Scientist: The target is a type II toxin-antitoxin system RelE/ParE family toxin from Actinomycetes: MTYEIVWSDGAIDHLAALNERHPEAAALITAGVYDLAANPRPANASRLGGSDVYRLLLGYYRVLYEVQDKTVTVDVLSVGRSDRAR

The starting nanobody, numbered sequentially along its chain, is: EVQLVESGGGLVKPGGSLRLSCAASGFTLSDYDMAWFRQAPGKEREFVSAILTIGLTIYARSVKGRFTISRDNAKNSLYLQMNSLRAEDTAVYYCAASEVNAGSLESGKFDYWGQGTLVTVSS

Modelled complex:
Amino acid sequence: MTYEIVWSDGAIDHLAALNERHPEAAALITAGVYDLAANPRPANASRLGGSDVYRLLLGYYRVLYEVQDKTVTVDVLSVGRSDRAR
Amino acid sequence: EVQLVESGGGLVKPGGSLRLSCAASGFTLSDYDMAWFRQAPGKEREFVSAILTIGLTIYARSVKGRFTISRDNAKNSLYLQMNSLRAEDTAVYYCAASEVNAGSLESGKFDYWGQGTLVTVSS
């Protein structure tokens, strides 16, 4: 079963900004996100805090997303670094 | 120095509402992933809700639809509005902040903690 990947406006903006400064990181993130289509719960992802939100780790970056099994959709919520933002 | 001070806890009947506050000092609250955790007697501390620096709110399934996390950057404060309270919501509620905006909601990834405020839901 292949899940549809749906990007929030915020996540698109994060990825676009990253692509201007670090296009190789944006490519890594894009590839990792689209791998979720075949496997929405891979080994490098974990569910956060008993919530419906997952965190996918990709090097120094992370993607926050939700899995909608009934509609076979992955909702990408946020792209960012996995280290301190300060 | 960094401080988080919770307030607003108390005794409330089932079905009631309560609003918790967390005043932050020594740092700008909006620069940090912020969360509420709770701990009932004899149980492990558990995640309740978070608001990330980007504004994304996350709720544990057990509270989603009943609790609302928010922040007021002008007052440097975090809030938890708790509605439709149940006996199982009885716990000490903690405000926490993480310097590492990694999107992890494990309690061990939070650097600063308040003293806690007790919420008791009882007939």
């Amino acid at each position: 079963m292949t899940y549809e990947i749906v990007w929030s406006d915020g996540a698109i903006d994060h990825l676009a900004a990253l692509n201007e400064r670090h296009p190789e990181a944006a490519a890594l993130i894009t590839a990792g996100v689209y791998d979720l289509a075949a496997n929405p719960r891979p080994a490098n992802a974990s569910r956060l805090g008993g919530s419906d939100v997952y965190r996918l780790l990709l090097g120094y970056y992370r993607v926050l997303y939700e899995v909608q099994d009934k509609t076979v959709t992955v909702d990408v919520l946020s792209v960012g670094r996995s280290d301190r933002a300060r | 120095e960094v401080q988080l001070v919770e307030s607003g806890g108390g005794l409330v009947k089932p079905g009631g509402s309560l609003r918790l506050s967390c005043a932050a000092s020594g740092f700008t609250l909006s620069d940090y992933d912020m969360a509420w955790f709770r701990q009932a007697p004899g149980k492990e501390r558990e995640f309740v809700s978070a608001i990330l620096t980007i504004g994304l709110t996350i709720y544990a399934r057990s509270v989603k639809g009943r609790f609302t996390i928010s922040r007021d950057n002008a007052k440097n404060s975090l809030y938890l509005q708790m509605n439709s309270l149940r006996a199982e919501d009885t716990a000490v509620y903690y405000c926490a902040a993480s310097e590492v905006n990694a999107g992890s909601l494990e309690s061990g990834k939070f650097d600063y903690w308040g003293q806690g405020t007790l919420v008791t839901v009882s007939s």

All structures and binding effects here are computed, not measured.

What does Leu52Tyr/Val100Gln do in the binder?

Colleague: It is predicted to destabilize the complex. Leu52 in CDR2 grazes target Leu64, and Val100 in CDR3 rests against target Asp83 and Arg84. The variant has no reliable pose, so its contacts cannot explain the loss.

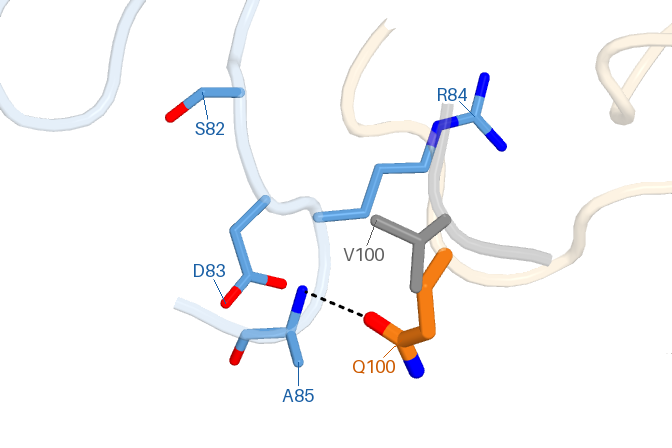
Val100Gln is shown with the old side chain gray, the new one orange, and target Ser82 to Ala85 blue. The close-ups each come from a single predicted structure, whose polar contacts are dashed; the text goes by what most predictions agree on, which may be fewer bonds.

Scientist: And Leu52Tyr alone?

Colleague: That too is predicted to destabilize the complex. Tyrosine makes fuller contact with target Leu64 than leucine does, but the larger, rigid ring may fit less comfortably.

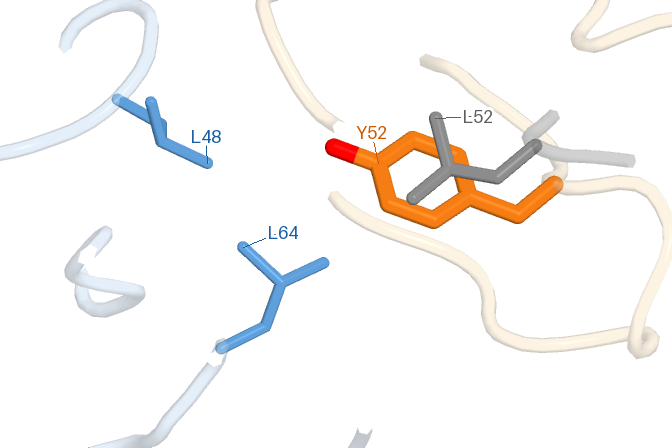
Leu52Tyr is shown with target Leu48 and Leu64.

Scientist: What about Val100Gln/Gly103Tyr?

Colleague: Predicted stability is about the same, so the start remains the incumbent. Gln100 lies against target Arg86. Where glycine made only light contacts, Tyr103 meets target Arg55, Ser82 and Arg84, with a backbone hydrogen bond to Arg55. Binder Lys64 loses its salt bridge to target Asp52, perhaps offsetting those gains.

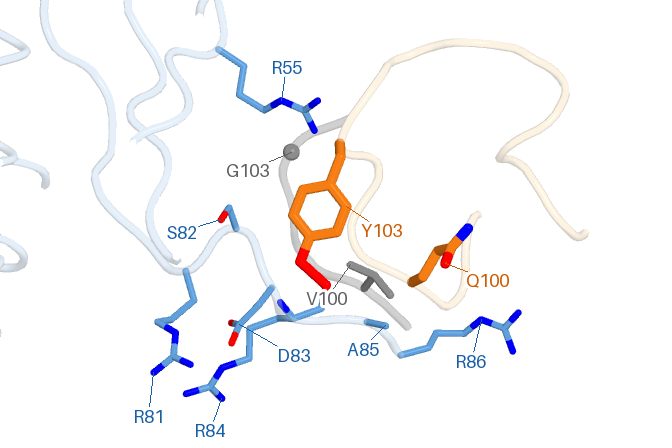
Val100Gln/Gly103Tyr is shown with target Arg55 and Arg81 to Arg86.

Scientist: How does Ile54Leu/Ile58Glu fare in CDR2?

Colleague: It is predicted to destabilize the complex greatly. The isoleucines sit against target His14 and Val53, respectively, and the variant cannot be placed confidently. A charge beside nonpolar Val53 could be costly, though neither substitution is isolated.

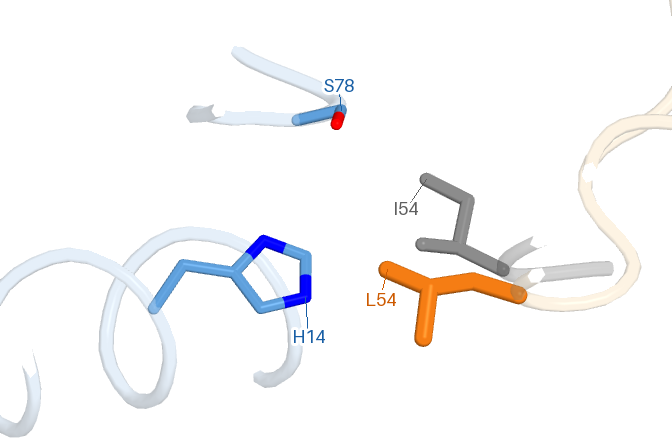
Ile54Leu is laid onto the earlier pose, beside target His14 and Ser78.

Scientist: What happens with Leu52Thr?

Colleague: The prediction is a destabilized complex. Leucine's light touch on target Leu64 disappears, suggesting that the shorter, more polar threonine cannot reach it.

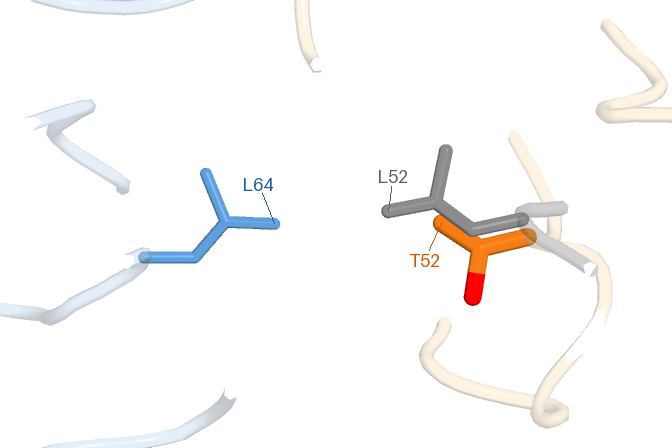
Leu52Thr is shown with target Leu64.

Scientist: And Ser98Val/Gly103Glu in CDR3?

Colleague: This pair is predicted to stabilize the complex and becomes the incumbent. The contacts do not explain why. Position 98 has no steady target contact either way, and Glu103 only brushes target Leu48 and Arg55, as glycine did. Binder Lys64, Val100 and Ala102 even lose interactions. An acid may suit this arginine-rich surface, but either substitution could be responsible.

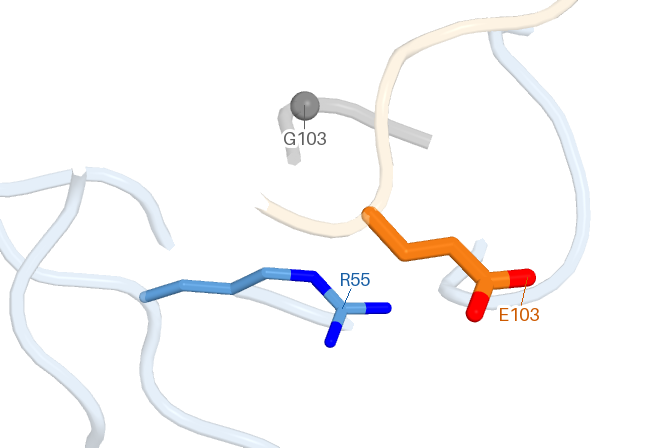
Gly103Glu is shown near target Arg55, with the old binder laid onto the new pose.

Scientist: From there, what does Glu103Leu do?

Colleague: It leaves predicted stability essentially unchanged, and glutamate stays. Leucine replaces those light contacts with packing against target Arg86 and a backbone hydrogen bond to Arg55, so a charge here seems dispensable.

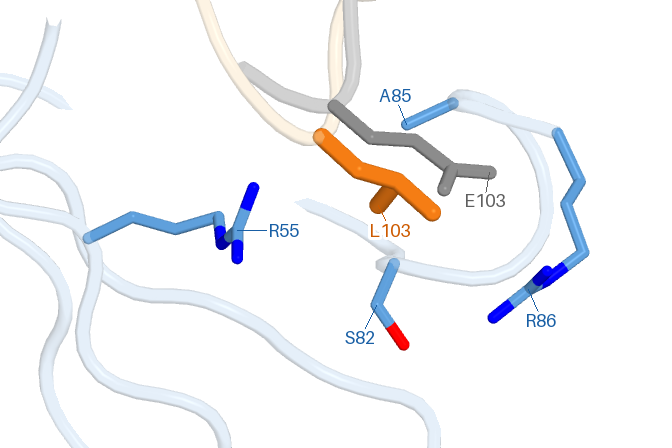
Glu103Leu is shown with target Arg55, Ser82, Ala85 and Arg86.

Scientist: What about Asn101Trp/Glu103Asp?

Colleague: Together they are predicted to destabilize the complex. Tryptophan presses against target Arg62 and Arg84, which asparagine only grazed. Asp103 makes a backbone hydrogen bond to target Arg55, and binder Lys64 regains its bridge to target Asp52. These added contacts leave the loss unexplained.

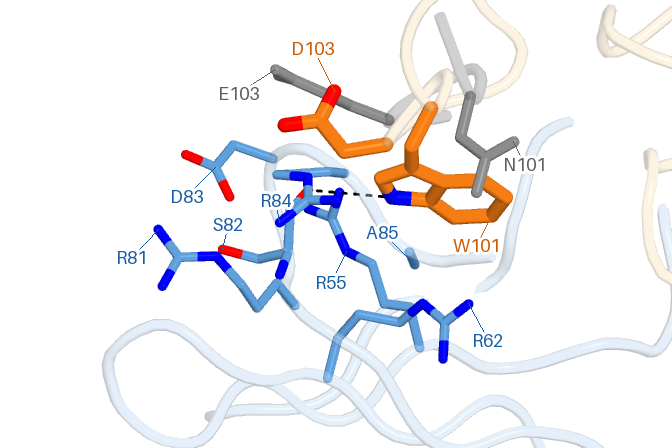
Asn101Trp/Glu103Asp is shown with target Arg55, Arg62 and Arg81 to Ala85.

Scientist: And Tyr59Arg/Ser104Ala?

Colleague: Strong destabilization is predicted, with no dependable pose. The original residues only skim target Ser51 and Leu48, respectively. Added positive charge may be unwelcome among the target's arginines, but that is conjecture.

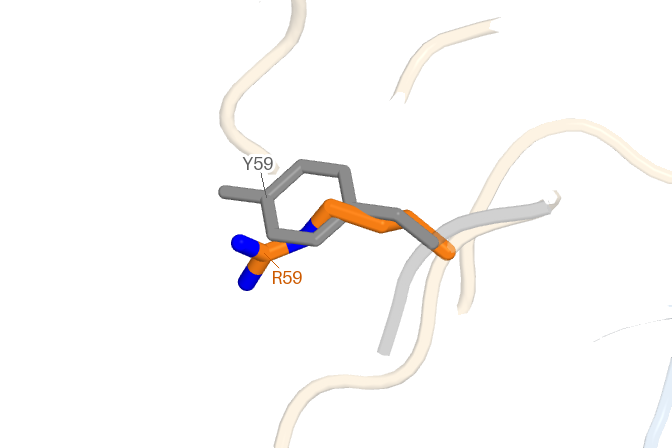
Tyr59Arg is shown with no target residue close enough to draw.

Scientist: What does Asn101Glu do?

Colleague: It is predicted to stabilize the complex greatly and is carried forward. In place of asparagine's faint contacts, glutamate forms salt bridges with target Arg55 and Arg62 and rests against Asp83. Pairing one carboxylate with two positive side chains probably explains the gain.

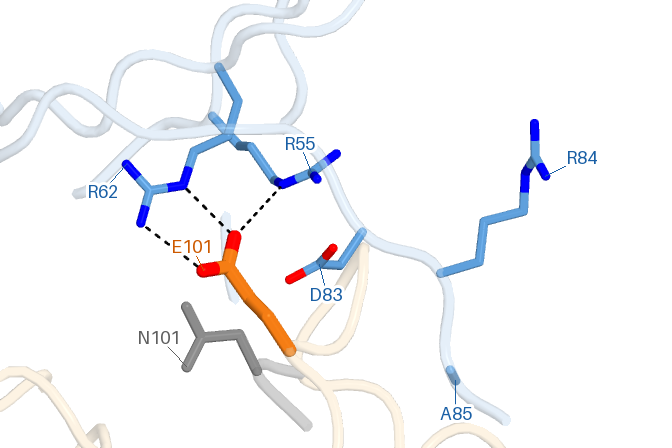
Asn101Glu is shown with target Arg55, Arg62 and Asp83 to Ala85.

Scientist: How about Ile54Asp/Leu105Trp?

Colleague: That pair is predicted to destabilize the complex severely. Ile54 lightly touches target Arg62, Leu64 and Ser78 in the incumbent, while aspartate grazes His14 and Ser78. Tryptophan keeps leucine's contact with target Leu48, but binder Glu103 loses the packing it now has against target Arg55. Either charge at 54 or bulk at 105 could be responsible.

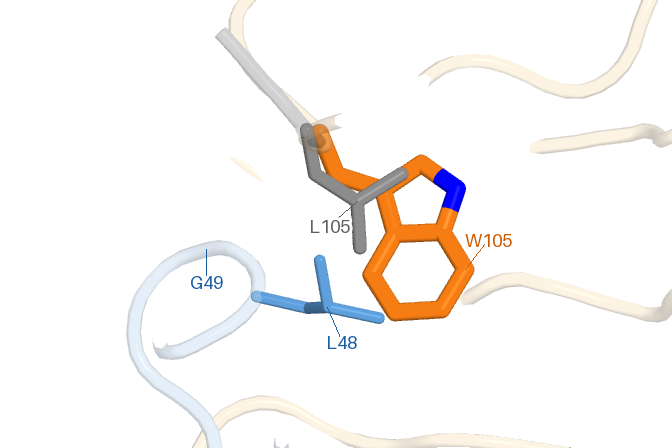
Leu105Trp is shown with target Leu48 and Gly49.

Scientist: And Leu56Phe?

Colleague: A large destabilization is predicted. Leucine nestles against target Leu64 and Leu77, whereas the variant has no trustworthy pose. Both side chains are hydrophobic, so this patch probably selects for shape too.

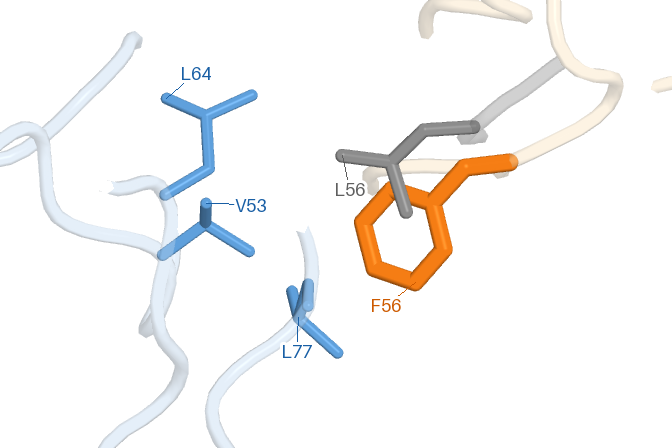
Leu56Phe is shown with target Val53, Leu64 and Leu77.

Scientist: What about Leu56Pro/Ser104Ile?

Colleague: This is also predicted to destabilize the complex greatly. Proline still meets target Leu64 and Leu77, and position 104 still grazes target Leu48. Binder Ile54 and Glu103 gain backbone hydrogen bonds, but Val100 leaves target Arg86 and Glu101 loses its bridge to target Arg55. Proline's constrained backbone may shift how the loops sit.

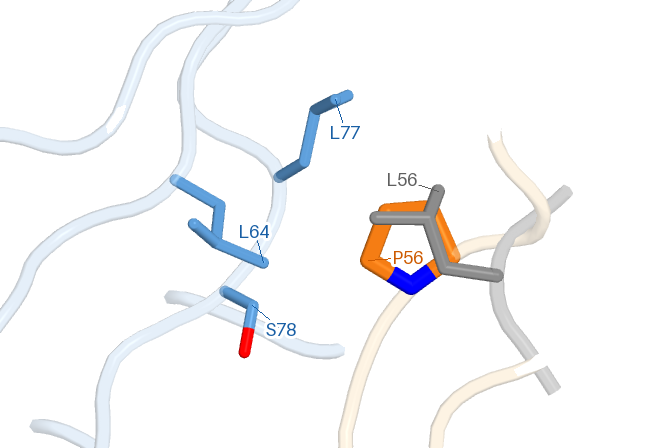
Leu56Pro is shown with target Leu64, Leu77 and Ser78.

Scientist: How does the trial of Glu101Gln/Leu105Ser turn out?

Colleague: The complex is predicted to be strongly destabilized, and its pose is uncertain. Glutamine lacks the charge that pairs with target Arg55 and Arg62, and serine lacks the nonpolar bulk that covers target Leu48. Either could matter.

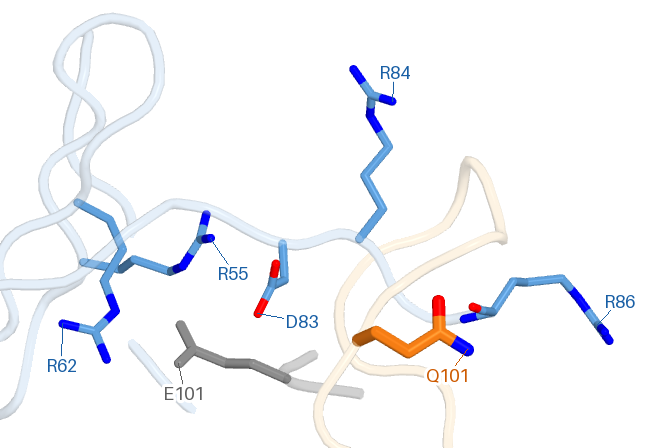
Glu101Gln is laid onto the earlier pose, with target Arg55, Arg62, Asp83, Arg84 and Arg86.

Scientist: And Leu52Phe/Ala102Gly?

Colleague: They are predicted to destabilize the complex sharply. Phenylalanine lies against target Leu48 and Leu64, exceeding leucine's contact, while position 102 remains loosely engaged. Binder Glu103 gains a bridge to target Arg62, but target Arg55 loses both its bridge to Glu101 and its packing with Glu103, which may outweigh the gains.

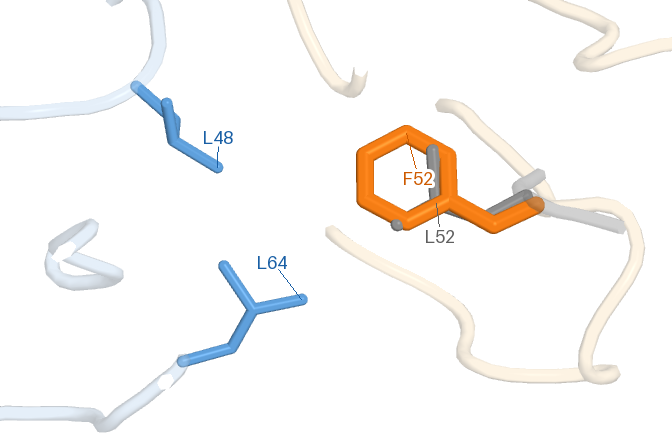
Leu52Phe is shown with target Leu48 and Leu64.

Scientist: What does Leu105Tyr do?

Colleague: Little change in stability is predicted, so leucine stays. Tyrosine keeps the contact with target Leu48 and adds Gly49, while binder Glu103 stops packing against target Arg55. This ring seems to be tolerated.

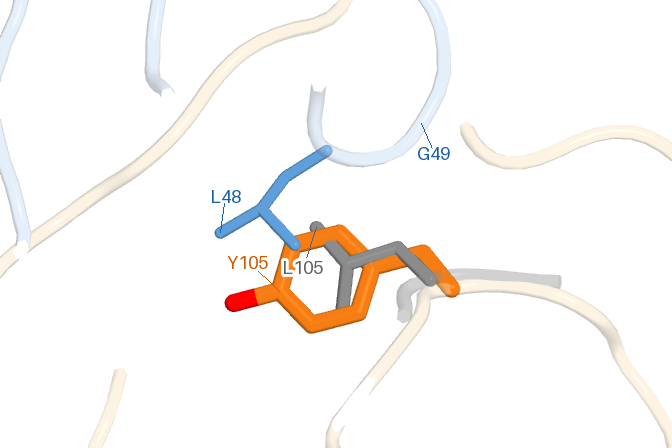
Leu105Tyr is shown with target Leu48 and Gly49.

Scientist: What about Leu52Asp/Asp111Gln?

Colleague: The prediction is severe destabilization, without a reliable pose. The pair puts a charge where leucine grazed target Leu64 and removes an acid near target Arg86. Both are plausible costs.

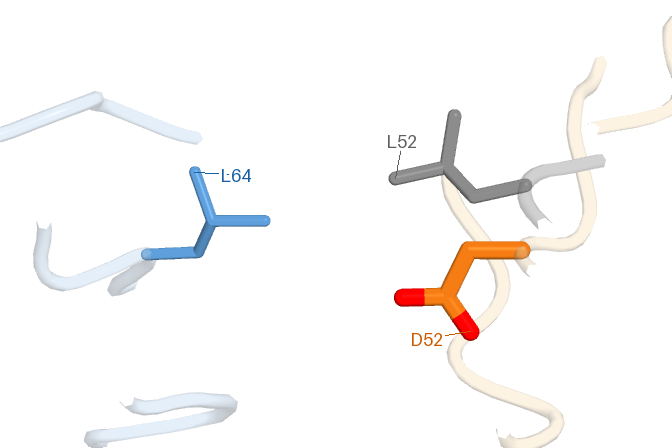
Leu52Asp is shown with target Leu64.

Scientist: And Tyr59Asn/Glu103Ser?

Colleague: This is predicted to stabilize the complex and becomes the incumbent. Asparagine, like tyrosine, only brushes target Ser51. Where glutamate leaned on target Arg55, Ser103 hydrogen-bonds to the backbone of target Arg86 through both its own backbone and its hydroxyl. Binder Lys64 also regains its bridge to target Asp52. These bonds may explain the gain, though neither substitution is isolated.

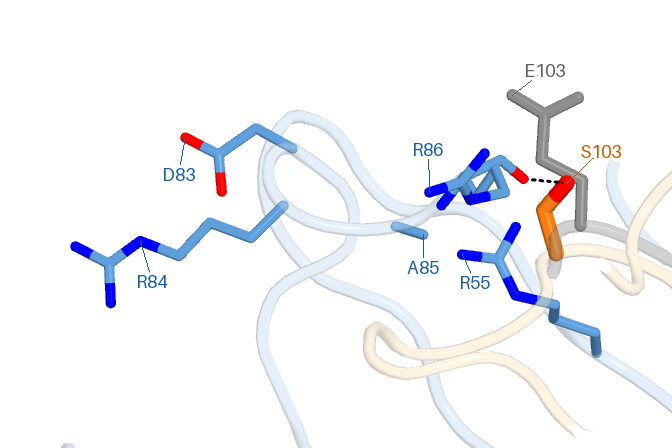
Glu103Ser is shown with target Arg55 and Asp83 to Arg86.

Scientist: How does Val100Asp/Lys109Tyr fare?

Colleague: It is predicted to destabilize the complex greatly. Both original residues rest against target Arg86. Tyrosine keeps that contact and adds a backbone hydrogen bond, but aspartate has no steady partner. Despite new contacts elsewhere, binder Glu101 loses its bridge to target Arg55, and binder Lys64 its bridge to target Glu66. Those losses may dominate.

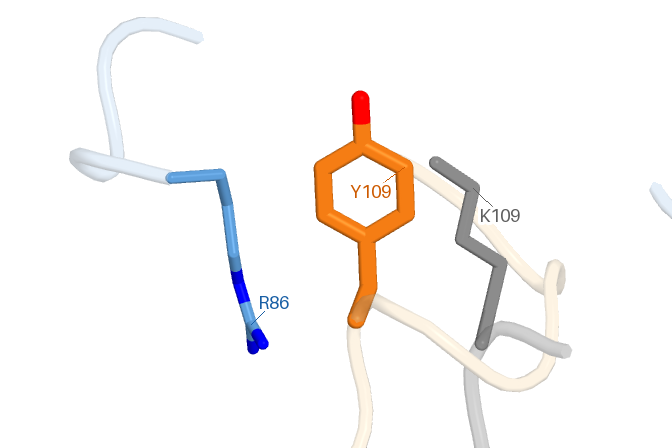
Lys109Tyr is shown with target Arg86.

Scientist: Which design is best overall?

Colleague: The one carrying Tyr59Asn/Ser98Val/Asn101Glu/Gly103Ser, predicted to form a far more stable complex than the start, with a confidently modelled interface: EVQLVESGGGLVKPGGSLRLSCAASGFTLSDYDMAWFRQAPGKEREFVSAILTIGLTINARSVKGRFTISRDNAKNSLYLQMNSLRAEDTAVYYCAAVEVEASSLESGKFDYWGQGTLVTVSS

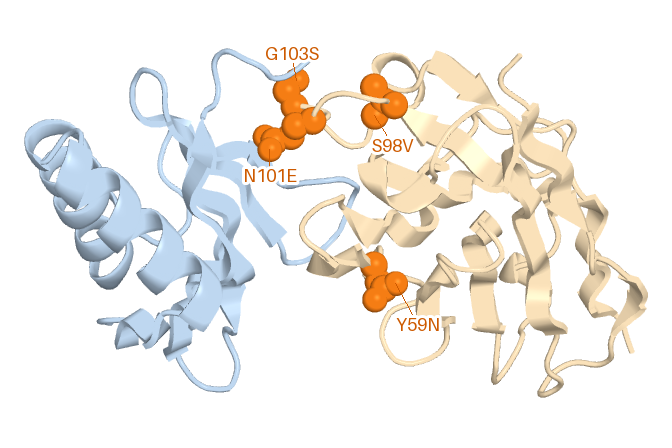
The final complex is shown with the target pale blue, the binder pale orange, and side chains that differ from the start as orange spheres.

Scientist: So what does this target want from a binder?

Colleague: The predictions most clearly favor glutamate at binder position 101, bridging target Arg55 and Arg62. They also favor a CDR3 that surrounds target Arg86, with packing from Val98, Val100 and Lys109, a salt bridge from Asp111, and hydrogen bonds from Glu101 and Ser103, although position 103 accepts varied side chains.

On the nonpolar surface, they favor leucines at binder positions 52 and 56 near target Leu64, with Leu56 also covering target Leu77, and leucine or tyrosine at 105 against target Leu48. Binder Ile58 meets target Val53. In the framework, Phe47 rests on target Gly49, while Arg61 and Lys64 pair with target Asp52, though these three binder residues are never varied.

The predictions argue against tyrosine or threonine at 52 and phenylalanine at 56. Acids at 52, 54, 58 and 100 also look risky despite the target's many arginines, though that evidence comes only from paired substitutions. Extra contacts appear to be a poor trade when they come with the loss of the salt bridge between binder Glu101 and target Arg55.